# Interface swaps in a minibinder against a bacterial Aha1-like protein

A phenylalanine on a loop of the target sits amid the binding site, with a stretch of strand on one side and a helix on the other. The target is a bacterial Activator of Hsp90 ATPase homologue 1/2-like C-terminal domain-containing protein, possibly one domain of it, and the binder is an 80-residue minibinder. All structures and binding effects described here are computed, not measured.

Target sequence: MNQNNEANKIATQVGECEIVITRVFDTPRDLVFDAWTKEENLSKWWGPLGFTMTSEKFDLKPGGTWQFIMHGPDGVDFPNTNVFVEVVQLERIVFKHTVFPHFLATAIFEDLDGKTKLTYRTVFEETTAVFDKVKTYAVPGAEQTMDRLEEHLASMSSQ

Starting binder sequence: SKEEKEKAEKEKEELIEKLDELEDKVEEMKENGDERAELLLKEVESFKEVVEKVENPKNFMKILPVFKMIYDALLELVEQ

This is the structural model for those sequences.
């Protein structure tokens, strides 16, 4: 085991048309899963730094629509839509981002001795050339979103 | 300042002009029967609307780098 394991707790891999983020949280898996599956929790952490989120529809089931607005710190609003593909209790959530840029997202929740290992993989349904442009904002955005998840989970455990 | 407001207005006008040009390209694709055109037009028009709604000059200048990144991705999408 390596003493500089801060990098091992947080890993971002950027491949051809994909981004894979791995995080280990000091939070039990059921609580991390609740943060992803209850809209009132999602609205507290989903999005890049400085954004807030409101949902117009959140239908957590295969084929269900998650329709929301990302409110930027500068007064910009980005409408968004995801469609859920798979929801496996405590294990996995799969959804499609159905506005540009199009991607399939998979969140995998693994129990790690009372902690949670989250693997968040986004596979972009765009050409490599388009992905090369998209990644310039999508990679930092995804990393910031996972940072906000960590902050949200920490706030839950202090209650 | 007056200089900051003028710069923001110029940058916004330039970005809107680029988006108008992109819309024109997509409309031309539609006229030529390109099956992607309808969806592409919706994506470009949606982003143009997002850009147009940012009226505060300071806010616009702060988000402009992100807007340019999104524009670059949309341009690549249309031109592929």
């Amino acid at each position: 085991m390596n003493q500089n394991n801060e990098a091992n707790k947080i890993a971002t891999q950027v491949g051809e048309c994909e981004i894979v983020i791995t995080r280990v949280f000091d939070t039990p898996r059921d609580l991390v899963f609740d943060a992803w599956t209850k809209e009132e929790n999602l609205s507290k952490w989903w999005g890049p730094l400085g954004f807030t989120m409101t949902s117009e529809k959140f239908d957590l089931k295969p084929g269900g629509t998650w329709q929301f607005i990302m409110h930027g710190p500068d007064g910009v609003d980005f409408p968004n839509t995801n469609v859920f593909v798979e929801v496996v209790q405590l294990e996995r959530i799969v959804f499609k981002h159905t506005v540009f840029p199009h991607f399939l997202a998979t969140a995998i929740f693994e129990d790690l001795d009372g902690k949670t290992k989250l693997t968040y993989r986004t596979v972009f349904e765009e050409t490599t050339a388009v992905f090369d442009k998209v990644k310039t904002y999508a990679v930092p955005g995804a990393e910031q979103t996972m940072d906000r998840l960590e902050e949200h989970l920490a706030s839950m455990s202090s209650q | 300042s007056k200089e900051e407001k003028e710069k923001a207005e110029k940058e916004k006008e330039e970005l809107i002009e680029k988006l108008d040009e992109l819309e024109d390209k997509v409309e031309e694709m539609k006229e030529n029967g390109d099956e992607r055109a309808e969806l592409l037009l919706k994506e470009v028009e949606s982003f143009k609307e997002v850009v147009e709604k940012v009226e505060n000059p300071k806010n616009f200048m702060k988000i402009l780098p992100v807007f340019k990144m999104i524009y670059d991705a949309l341009l690549e999408l249309v031109e592929q």

In the starting model, that phenylalanine, F100, touches E43 on binder helix 2 and A73, L74 and L77 on helix 3. Binder V50, V54, I63, F67 and I70 cover the target's strand residues V76 and F78, and helix 3 also meets the target helix bearing A129, V130, K133 and Y137. Each trial applies one or more swaps to the working design, the best binder so far, and is compared with it.

Trial 1. The V54W/L74I change is predicted to hurt binding. Binder V54, in the loop after helix 2, originally rests on target V76, and L74 in helix 3 rests on target F100. The variant docks differently, with the tryptophan on target F78 and the isoleucine on target V130. The bulky indole may not fit where the valine sat, but neither swap is tested alone. The starting binder remains the working design.

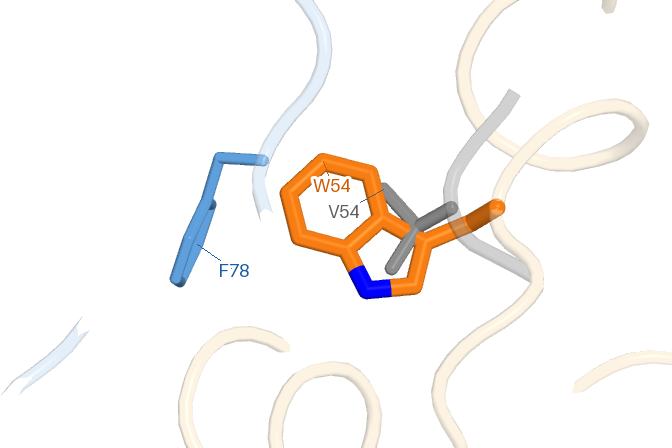
V54W is shown beside target F78, with the old binder overlaid on the new pose, the old side chain in gray, the new one in orange and the target in blue. The close-ups each come from a single predicted structure, whose polar contacts are dashed; the text follows the consensus of the predictions, so the two can differ.

Trial 2. Carrying V50D/I70V, the binder is predicted to interact with the target far more weakly than the working design does. Binder V50 in helix 2 and I70 in helix 3 both lie against target F78, and I70 also reaches target Y137. The variant cannot be placed reliably. A charge beside an aromatic ring and a shorter hydrophobic neighbour could each undermine this nonpolar patch. Both swaps are dropped.

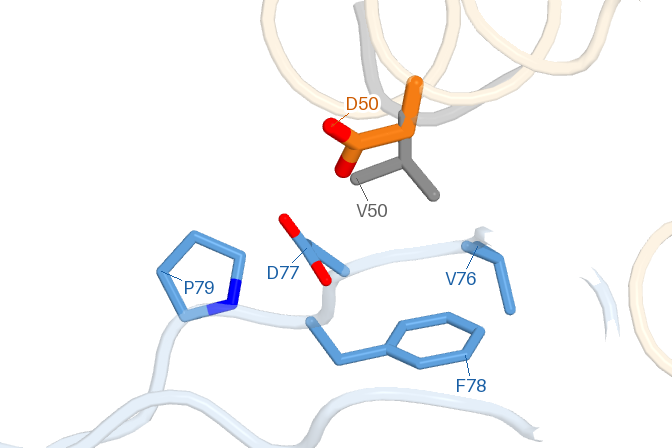
V50D is shown near target V76, D77, F78 and P79, with the variant superposed on the earlier pose.

Trial 3. The predicted affinity of the V50I/E76K variant comes out far behind that of the working design. Before the swaps, binder V50 touches target F78, while E76 in helix 3 lies along target A129, V130 and K133. No dependable arrangement emerges afterwards. Reversing a charge beside a target lysine is chemically more drastic than adding one carbon to a valine, although this trial cannot separate the two. Neither is kept.

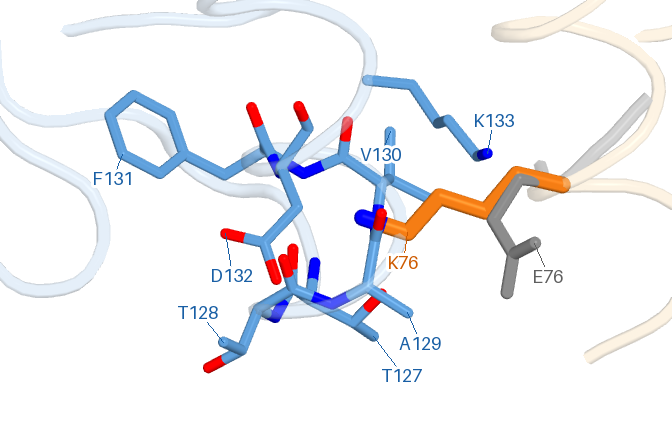
E76K is shown near target A129, V130, K133 and their neighbours, with the variant superposed on the earlier pose.

Trial 4. After E43W, computed affinity for the target is sharply reduced. Binder E43 leans on target F100 and hydrogen-bonds to its backbone, whereas the tryptophan variant has no well-defined binding mode. An indole is much larger than a carboxylate and cannot accept hydrogen bonds as it does, which probably outweighs any benefit of pairing aromatic rings. The working design keeps E43.

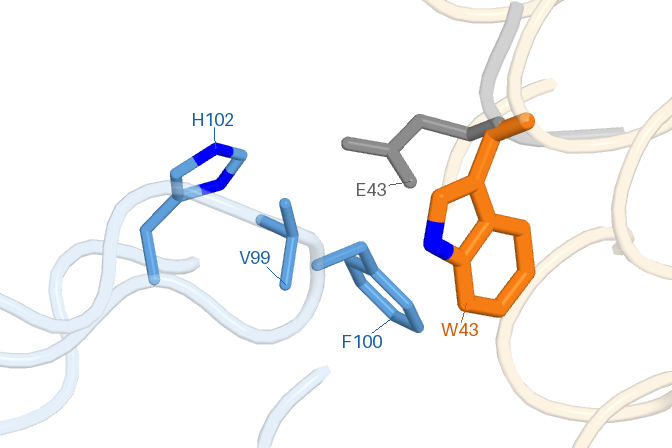
E43W is shown near target V99, F100 and H102, with the variant placed on the earlier pose.

Trial 5. Modelled engagement of the target by the E43S/V50L variant wanes greatly. These helix 2 swaps alter the binder's contacts with target F100 and F78 respectively, and the resulting complex is too uncertain to interpret. Serine may be too short to reproduce the glutamate's backbone hydrogen bond, and leucine branches differently from valine. Either could contribute, and both are discarded.

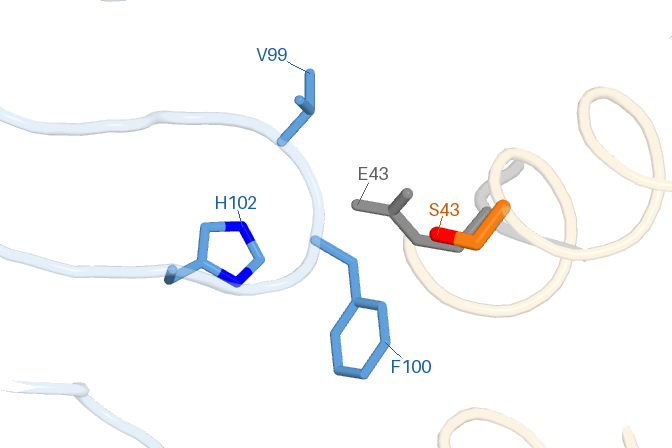
E43S is shown near target V99, F100 and H102, with the variant placed on the earlier pose.

Trial 6. The A73F change is predicted to hurt binding severely. Binder A73 in helix 3 fits against target F100 and K133, but the phenylalanine touches only F100 and the binder shifts. Binder K53, E55 and N56 gain hydrogen bonds to target G75 or D74, while binder E43 loses its hold on target F100 and binder V50 leaves target F78. The large ring appears to lever helix 2 out of place, and the new bonds do not compensate. The alanine stays.

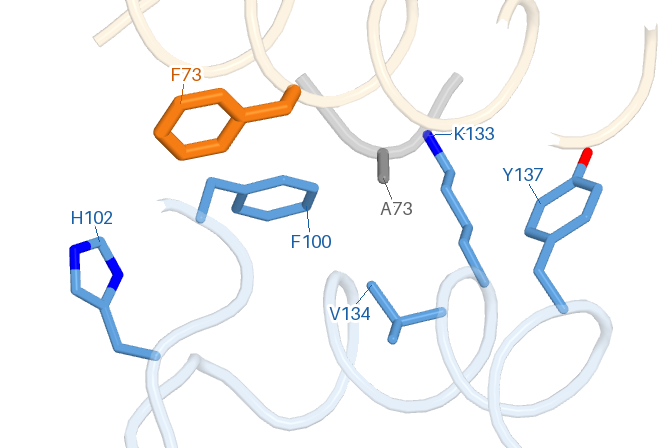
A73F is shown with target F100, H102, K133, V134 and Y137.

Trial 7. Carrying E76K alone, the binder forms a far weaker predicted interaction than the working design. The glutamate's contacts with target A129, V130 and K133 give way to a complex with no trustworthy geometry. Repulsion between the new lysine and target K133 is a plausible cause. This swap is enough to account for a loss like that in trial 3, and it is not adopted.

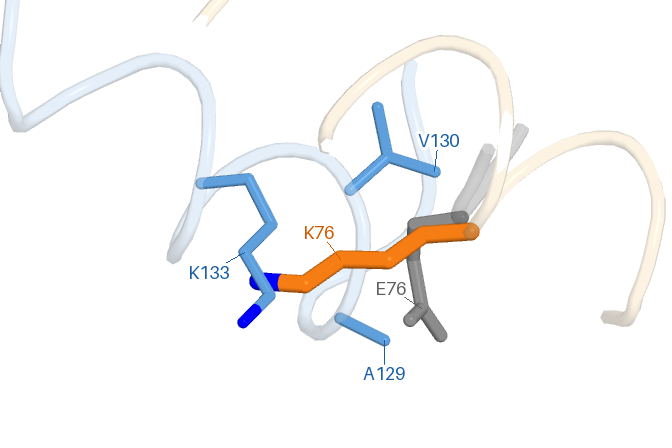
E76K is shown beside target A129, V130 and K133, with the variant overlaid on the earlier pose.

Trial 8. The computed affinity of the I63L variant falls far behind that of the working design. Binder I63 in helix 3 sits against target V76, and with leucine there the binder finds no reliable placement. The two side chains have the same size and similar hydrophobicity, so shape, perhaps branching at the beta carbon, may matter. The contacts alone do not explain so large a loss. The isoleucine is retained.

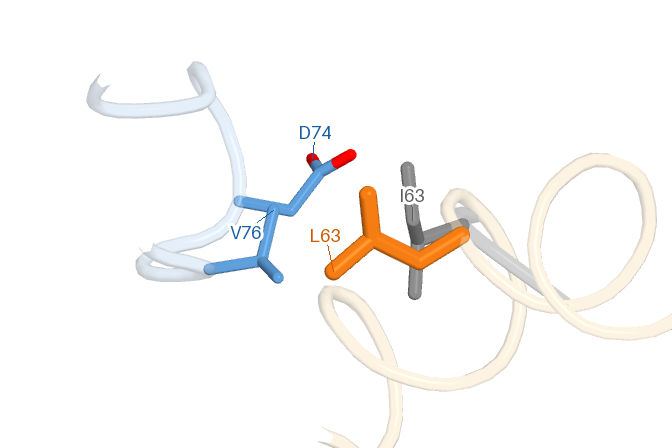
I63L is shown near target D74 and V76, with the variant overlaid on the earlier pose.

Trial 9. After Q80M, predicted affinity is essentially unchanged. The binder's C-terminal glutamine touches target T127 and hydrogen-bonds to it, and methionine keeps the contact without the bond. Nearby, binder D72 takes over from E76 against target K133. The terminal hydrogen bond seems to contribute little, as is common at exposed chain ends where water competes. The working design keeps Q80.

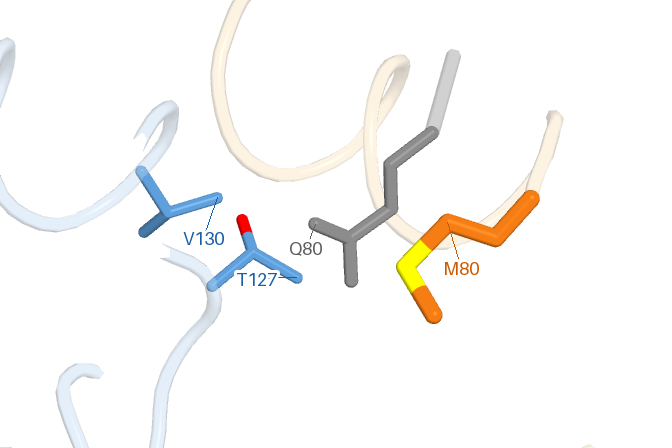
Q80M is shown with target T127 and V130.

Trial 10. Modelled engagement of the target by the L77M variant intensifies greatly. Binder L77, late in helix 3, contacts target F100 and V130, whereas the methionine in this model contacts only F100. Binder I70 now also reaches target F100 and binder D72 meets target K133, while binder Q80 lets go of target T127. The flexible, unbranched side chain may let the helix settle better around the target's ring, at least with these neighbours. L77M enters the working design.

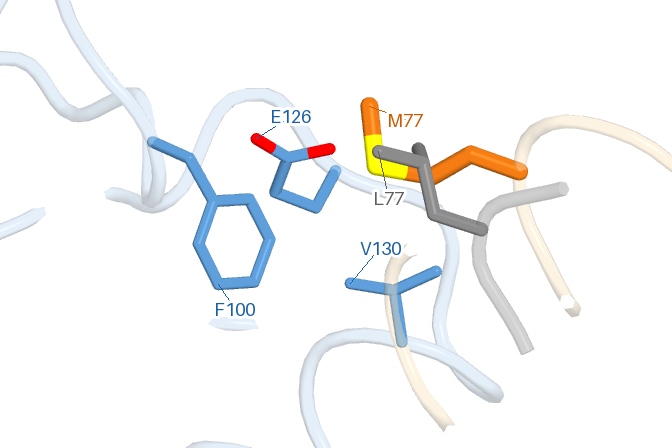
L77M is shown with target F100, E126 and V130.

Trial 11. The V50N/V54Y change is expected to hurt binding badly. In the working design, binder V50 and V54 cover target F78 and V76 respectively. The variant adopts another pose, with the asparagine on target F100 and the tyrosine on target F78 and P79. As in trial 1, an aromatic residue at binder position 54 accompanies redocking, but the polar residue at position 50 could equally be responsible. Both swaps are set aside.

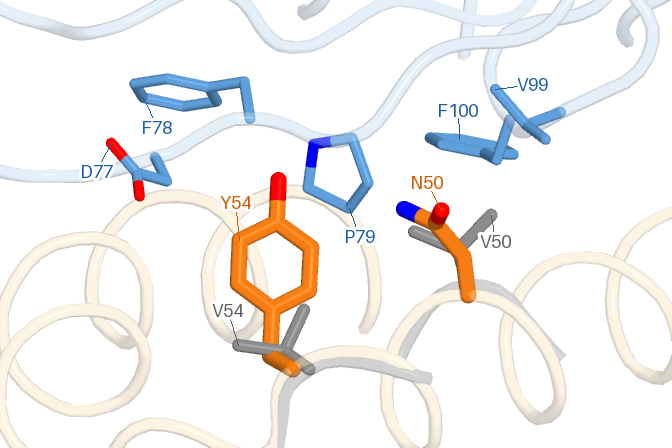
V50N/V54Y is shown with target D77, F78, P79, V99 and F100, with the old binder overlaid on the new pose.

Trial 12. Carrying E43D/V50I, the binder forms a stronger predicted interaction than the working design. Beforehand, binder E43 touches target V99 and F100 and hydrogen-bonds to both the F100 backbone and H102. The aspartate gives up the backbone bond, keeps the one to target H102, and lies against both rings. Binder I50 retains target F78 and extends to P79. Elsewhere, binder Q80 regains target T127 and binder I70 leaves target F78. A shorter acid and a slightly larger hydrophobe may suit helix 2, though neither can be credited alone. Both join M77 in the working design.

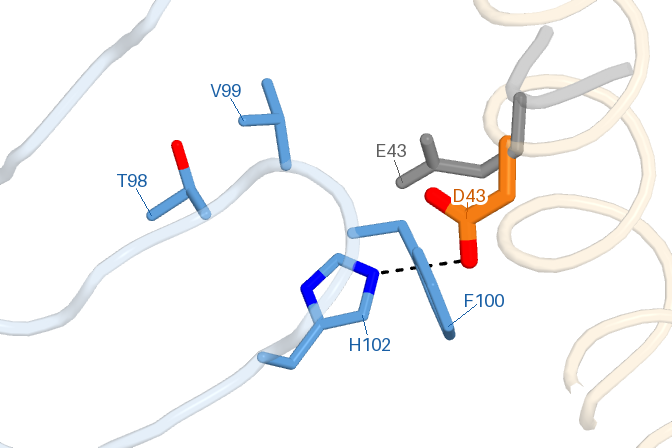
E43D is shown with target T98, V99, F100 and H102.

Trial 13. The predicted affinity of the D43Y variant comes out far behind that of the working design. Binder D43 touches target F100 and hydrogen-bonds to H102, but the tyrosine makes no lasting contact. As the pose shifts, binder L39 leaves target H102, binder I50 trades target P79 for V76, and binder N59 bonds to the side chain of target D74 instead of its backbone. Together with trial 4, this suggests that a large aromatic cannot replace the acid. D43 stays.

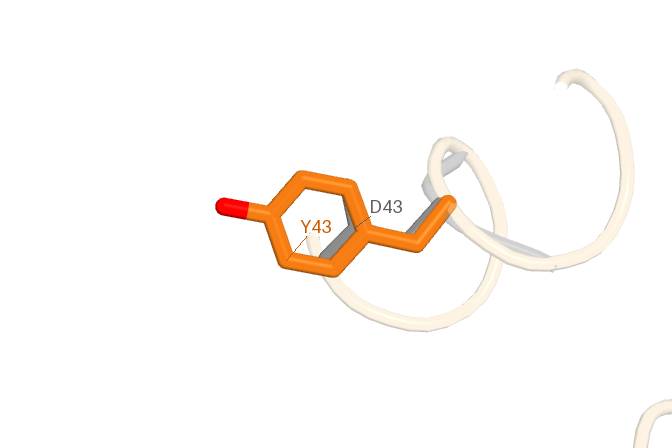
D43Y is shown with the old binder superposed on the new pose and no target residue near enough to draw.

Trial 14. After I63V/M77L, computed affinity is about the same. Binder V63 keeps the isoleucine's contact with target V76, consistent with a preference for beta branching. Binder M77 by now touches target F100, E126 and V130, and leucine keeps all but E126. Binder A73 and E76 both lose target K133. The contacts do not explain why undoing the swap from trial 10 costs so little here. Methionine's advantage may depend on its surroundings, or the valine may offset its loss. The working design keeps I63 and M77.

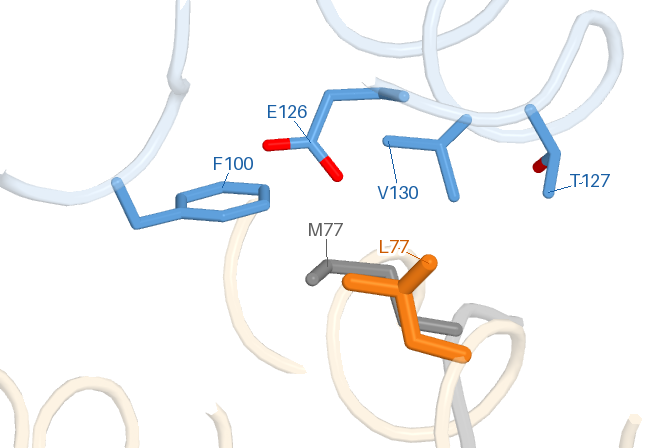
M77L is shown with target F100, E126, T127 and V130.

Trial 15. Modelled engagement of the target by the K25R variant persists essentially unchanged. Binder position 25 lies in helix 1, where neither lysine nor arginine makes sustained contact with the target. A swap that preserves charge away from the interface would be expected to matter little. It is not carried forward.

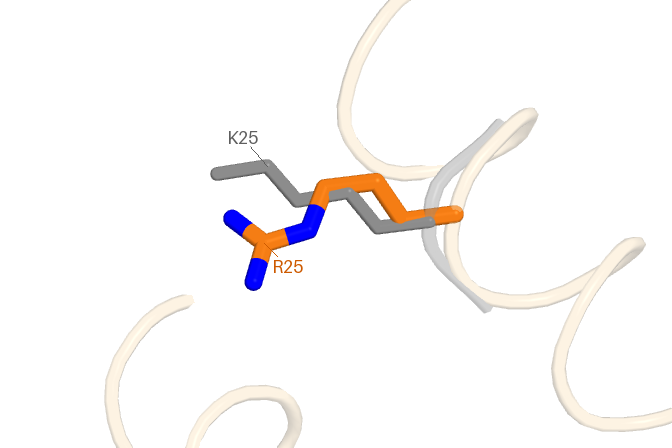
K25R is shown with no target residue close enough to appear.

Trial 16. The D43S change is predicted to hurt binding greatly. Serine still touches target F100, but it loses the aspartate's hydrogen bond to target H102 and bonds to target E126 in a shifted pose. Binder L39 likewise moves from H102 to E126, and binder S46 bonds to the target's F100 backbone. Along the strand, binder I50 and I63 lose target P79 and V76 respectively. A small polar group seems insufficient to hold helix 2 in register, and the aspartate is retained.

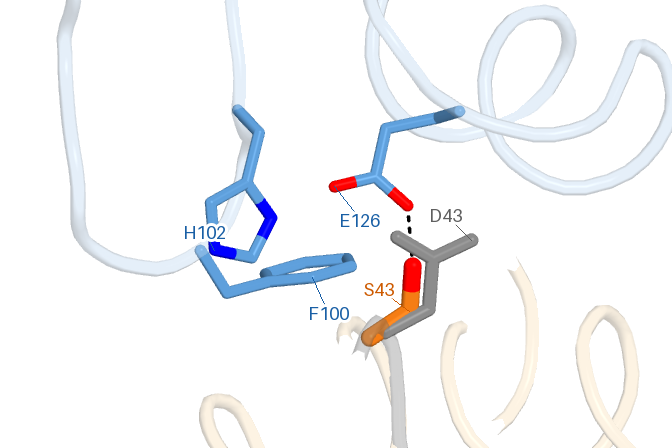
D43S is shown with target F100, H102 and E126, with the old binder superposed on the new pose.

Trial 17. Carrying N59Y, the binder is expected to hold the target far more weakly than the working design does. Binder N59, early in helix 3, hydrogen-bonds to the backbone of target D74. Tyrosine stays in contact with that residue but makes no such bond. Binder K62 also loses target D74, and binder I63 and F67 lose target V76. The compact amide probably pins this end of the helix so that its neighbours can pack. The swap is rejected.

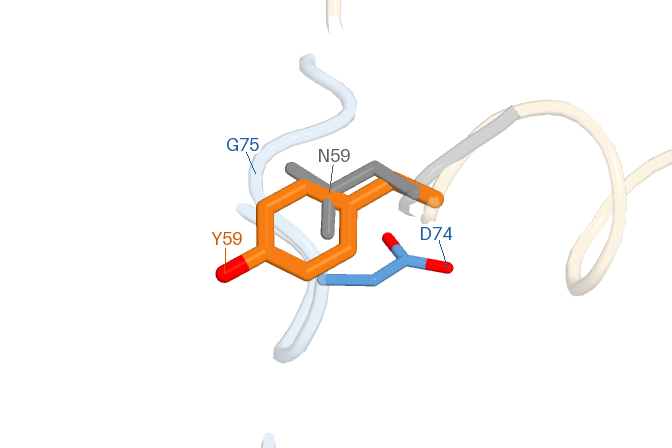
N59Y is shown with target D74 and G75.

Trial 18. The computed affinity of the D43H/E76V variant trails that of the working design by a wide margin. The histidine only grazes target F100 and H102, without the aspartate's hydrogen bond. The new valine preserves the glutamate's contacts with target A129, V130 and K133, though not its charge. Binder L39, I50 and I70 lose target H102, P79 and F100 respectively. The contacts point toward binder position 43, but removing an acid beside target K133 may also cost something. Neither swap is kept.

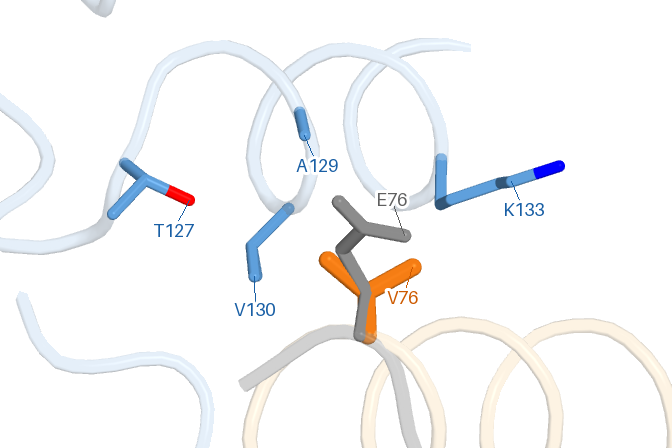
E76V is shown with target T127, A129, V130 and K133.

Trial 19. After Q80E, predicted affinity is effectively unchanged. Like the glutamine it replaces, the glutamate rests against target T127 and hydrogen-bonds to it. This agrees with trial 9 in suggesting that the binder's C terminus tolerates varied chemistry. The working design retains Q80.

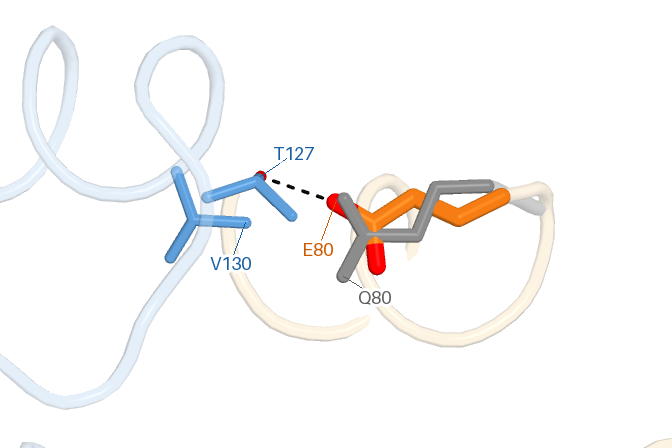
Q80E is shown with target T127 and V130.

The best design overall is the one from trial 12, which carries E43D/V50I/L77M relative to the start. It is predicted to bind far better than the starting binder, and its interface is modelled with confidence.

Final binder sequence: SKEEKEKAEKEKEELIEKLDELEDKVEEMKENGDERAELLLKDVESFKEIVEKVENPKNFMKILPVFKMIYDALLEMVEQ

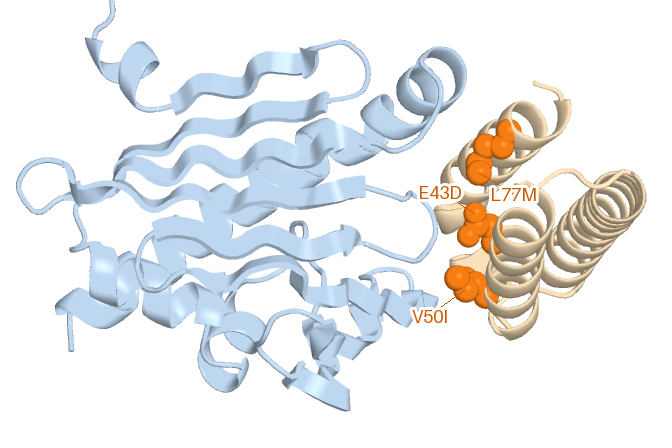
The whole final complex is shown with the target in pale blue, the binder in pale orange and the side chains that differ from the start as orange spheres.

The predictions favor a binder that surrounds target F100 with nonpolar side chains from positions 70, 73, 74 and 77. Position 73 does better small, and methionine at 77 gives a large predicted gain in one setting, although leucine matches it in a later design alongside I63V. At binder position 43 they favor an acid that can hydrogen-bond to the target loop bearing F100 and H102, with aspartate paired with I50 the best combination tried. Over target V76, F78 and P79, they favor beta-branched hydrophobes at binder positions 50, 54 and 63, though the evidence for 50 and 54 comes only from paired swaps. On the flanks, they favor binder N59 bonded to the backbone of target D74, and binder E76 beside target K133.

The models disfavor aromatic residues or serine at binder position 43, large rings at 59 and 73, leucine at 63 and lysine at 76. Less certainly, they also disfavor polar residues at 50 and aromatics at 54. Binder positions 25 and 80 accept the swaps tried with little predicted effect.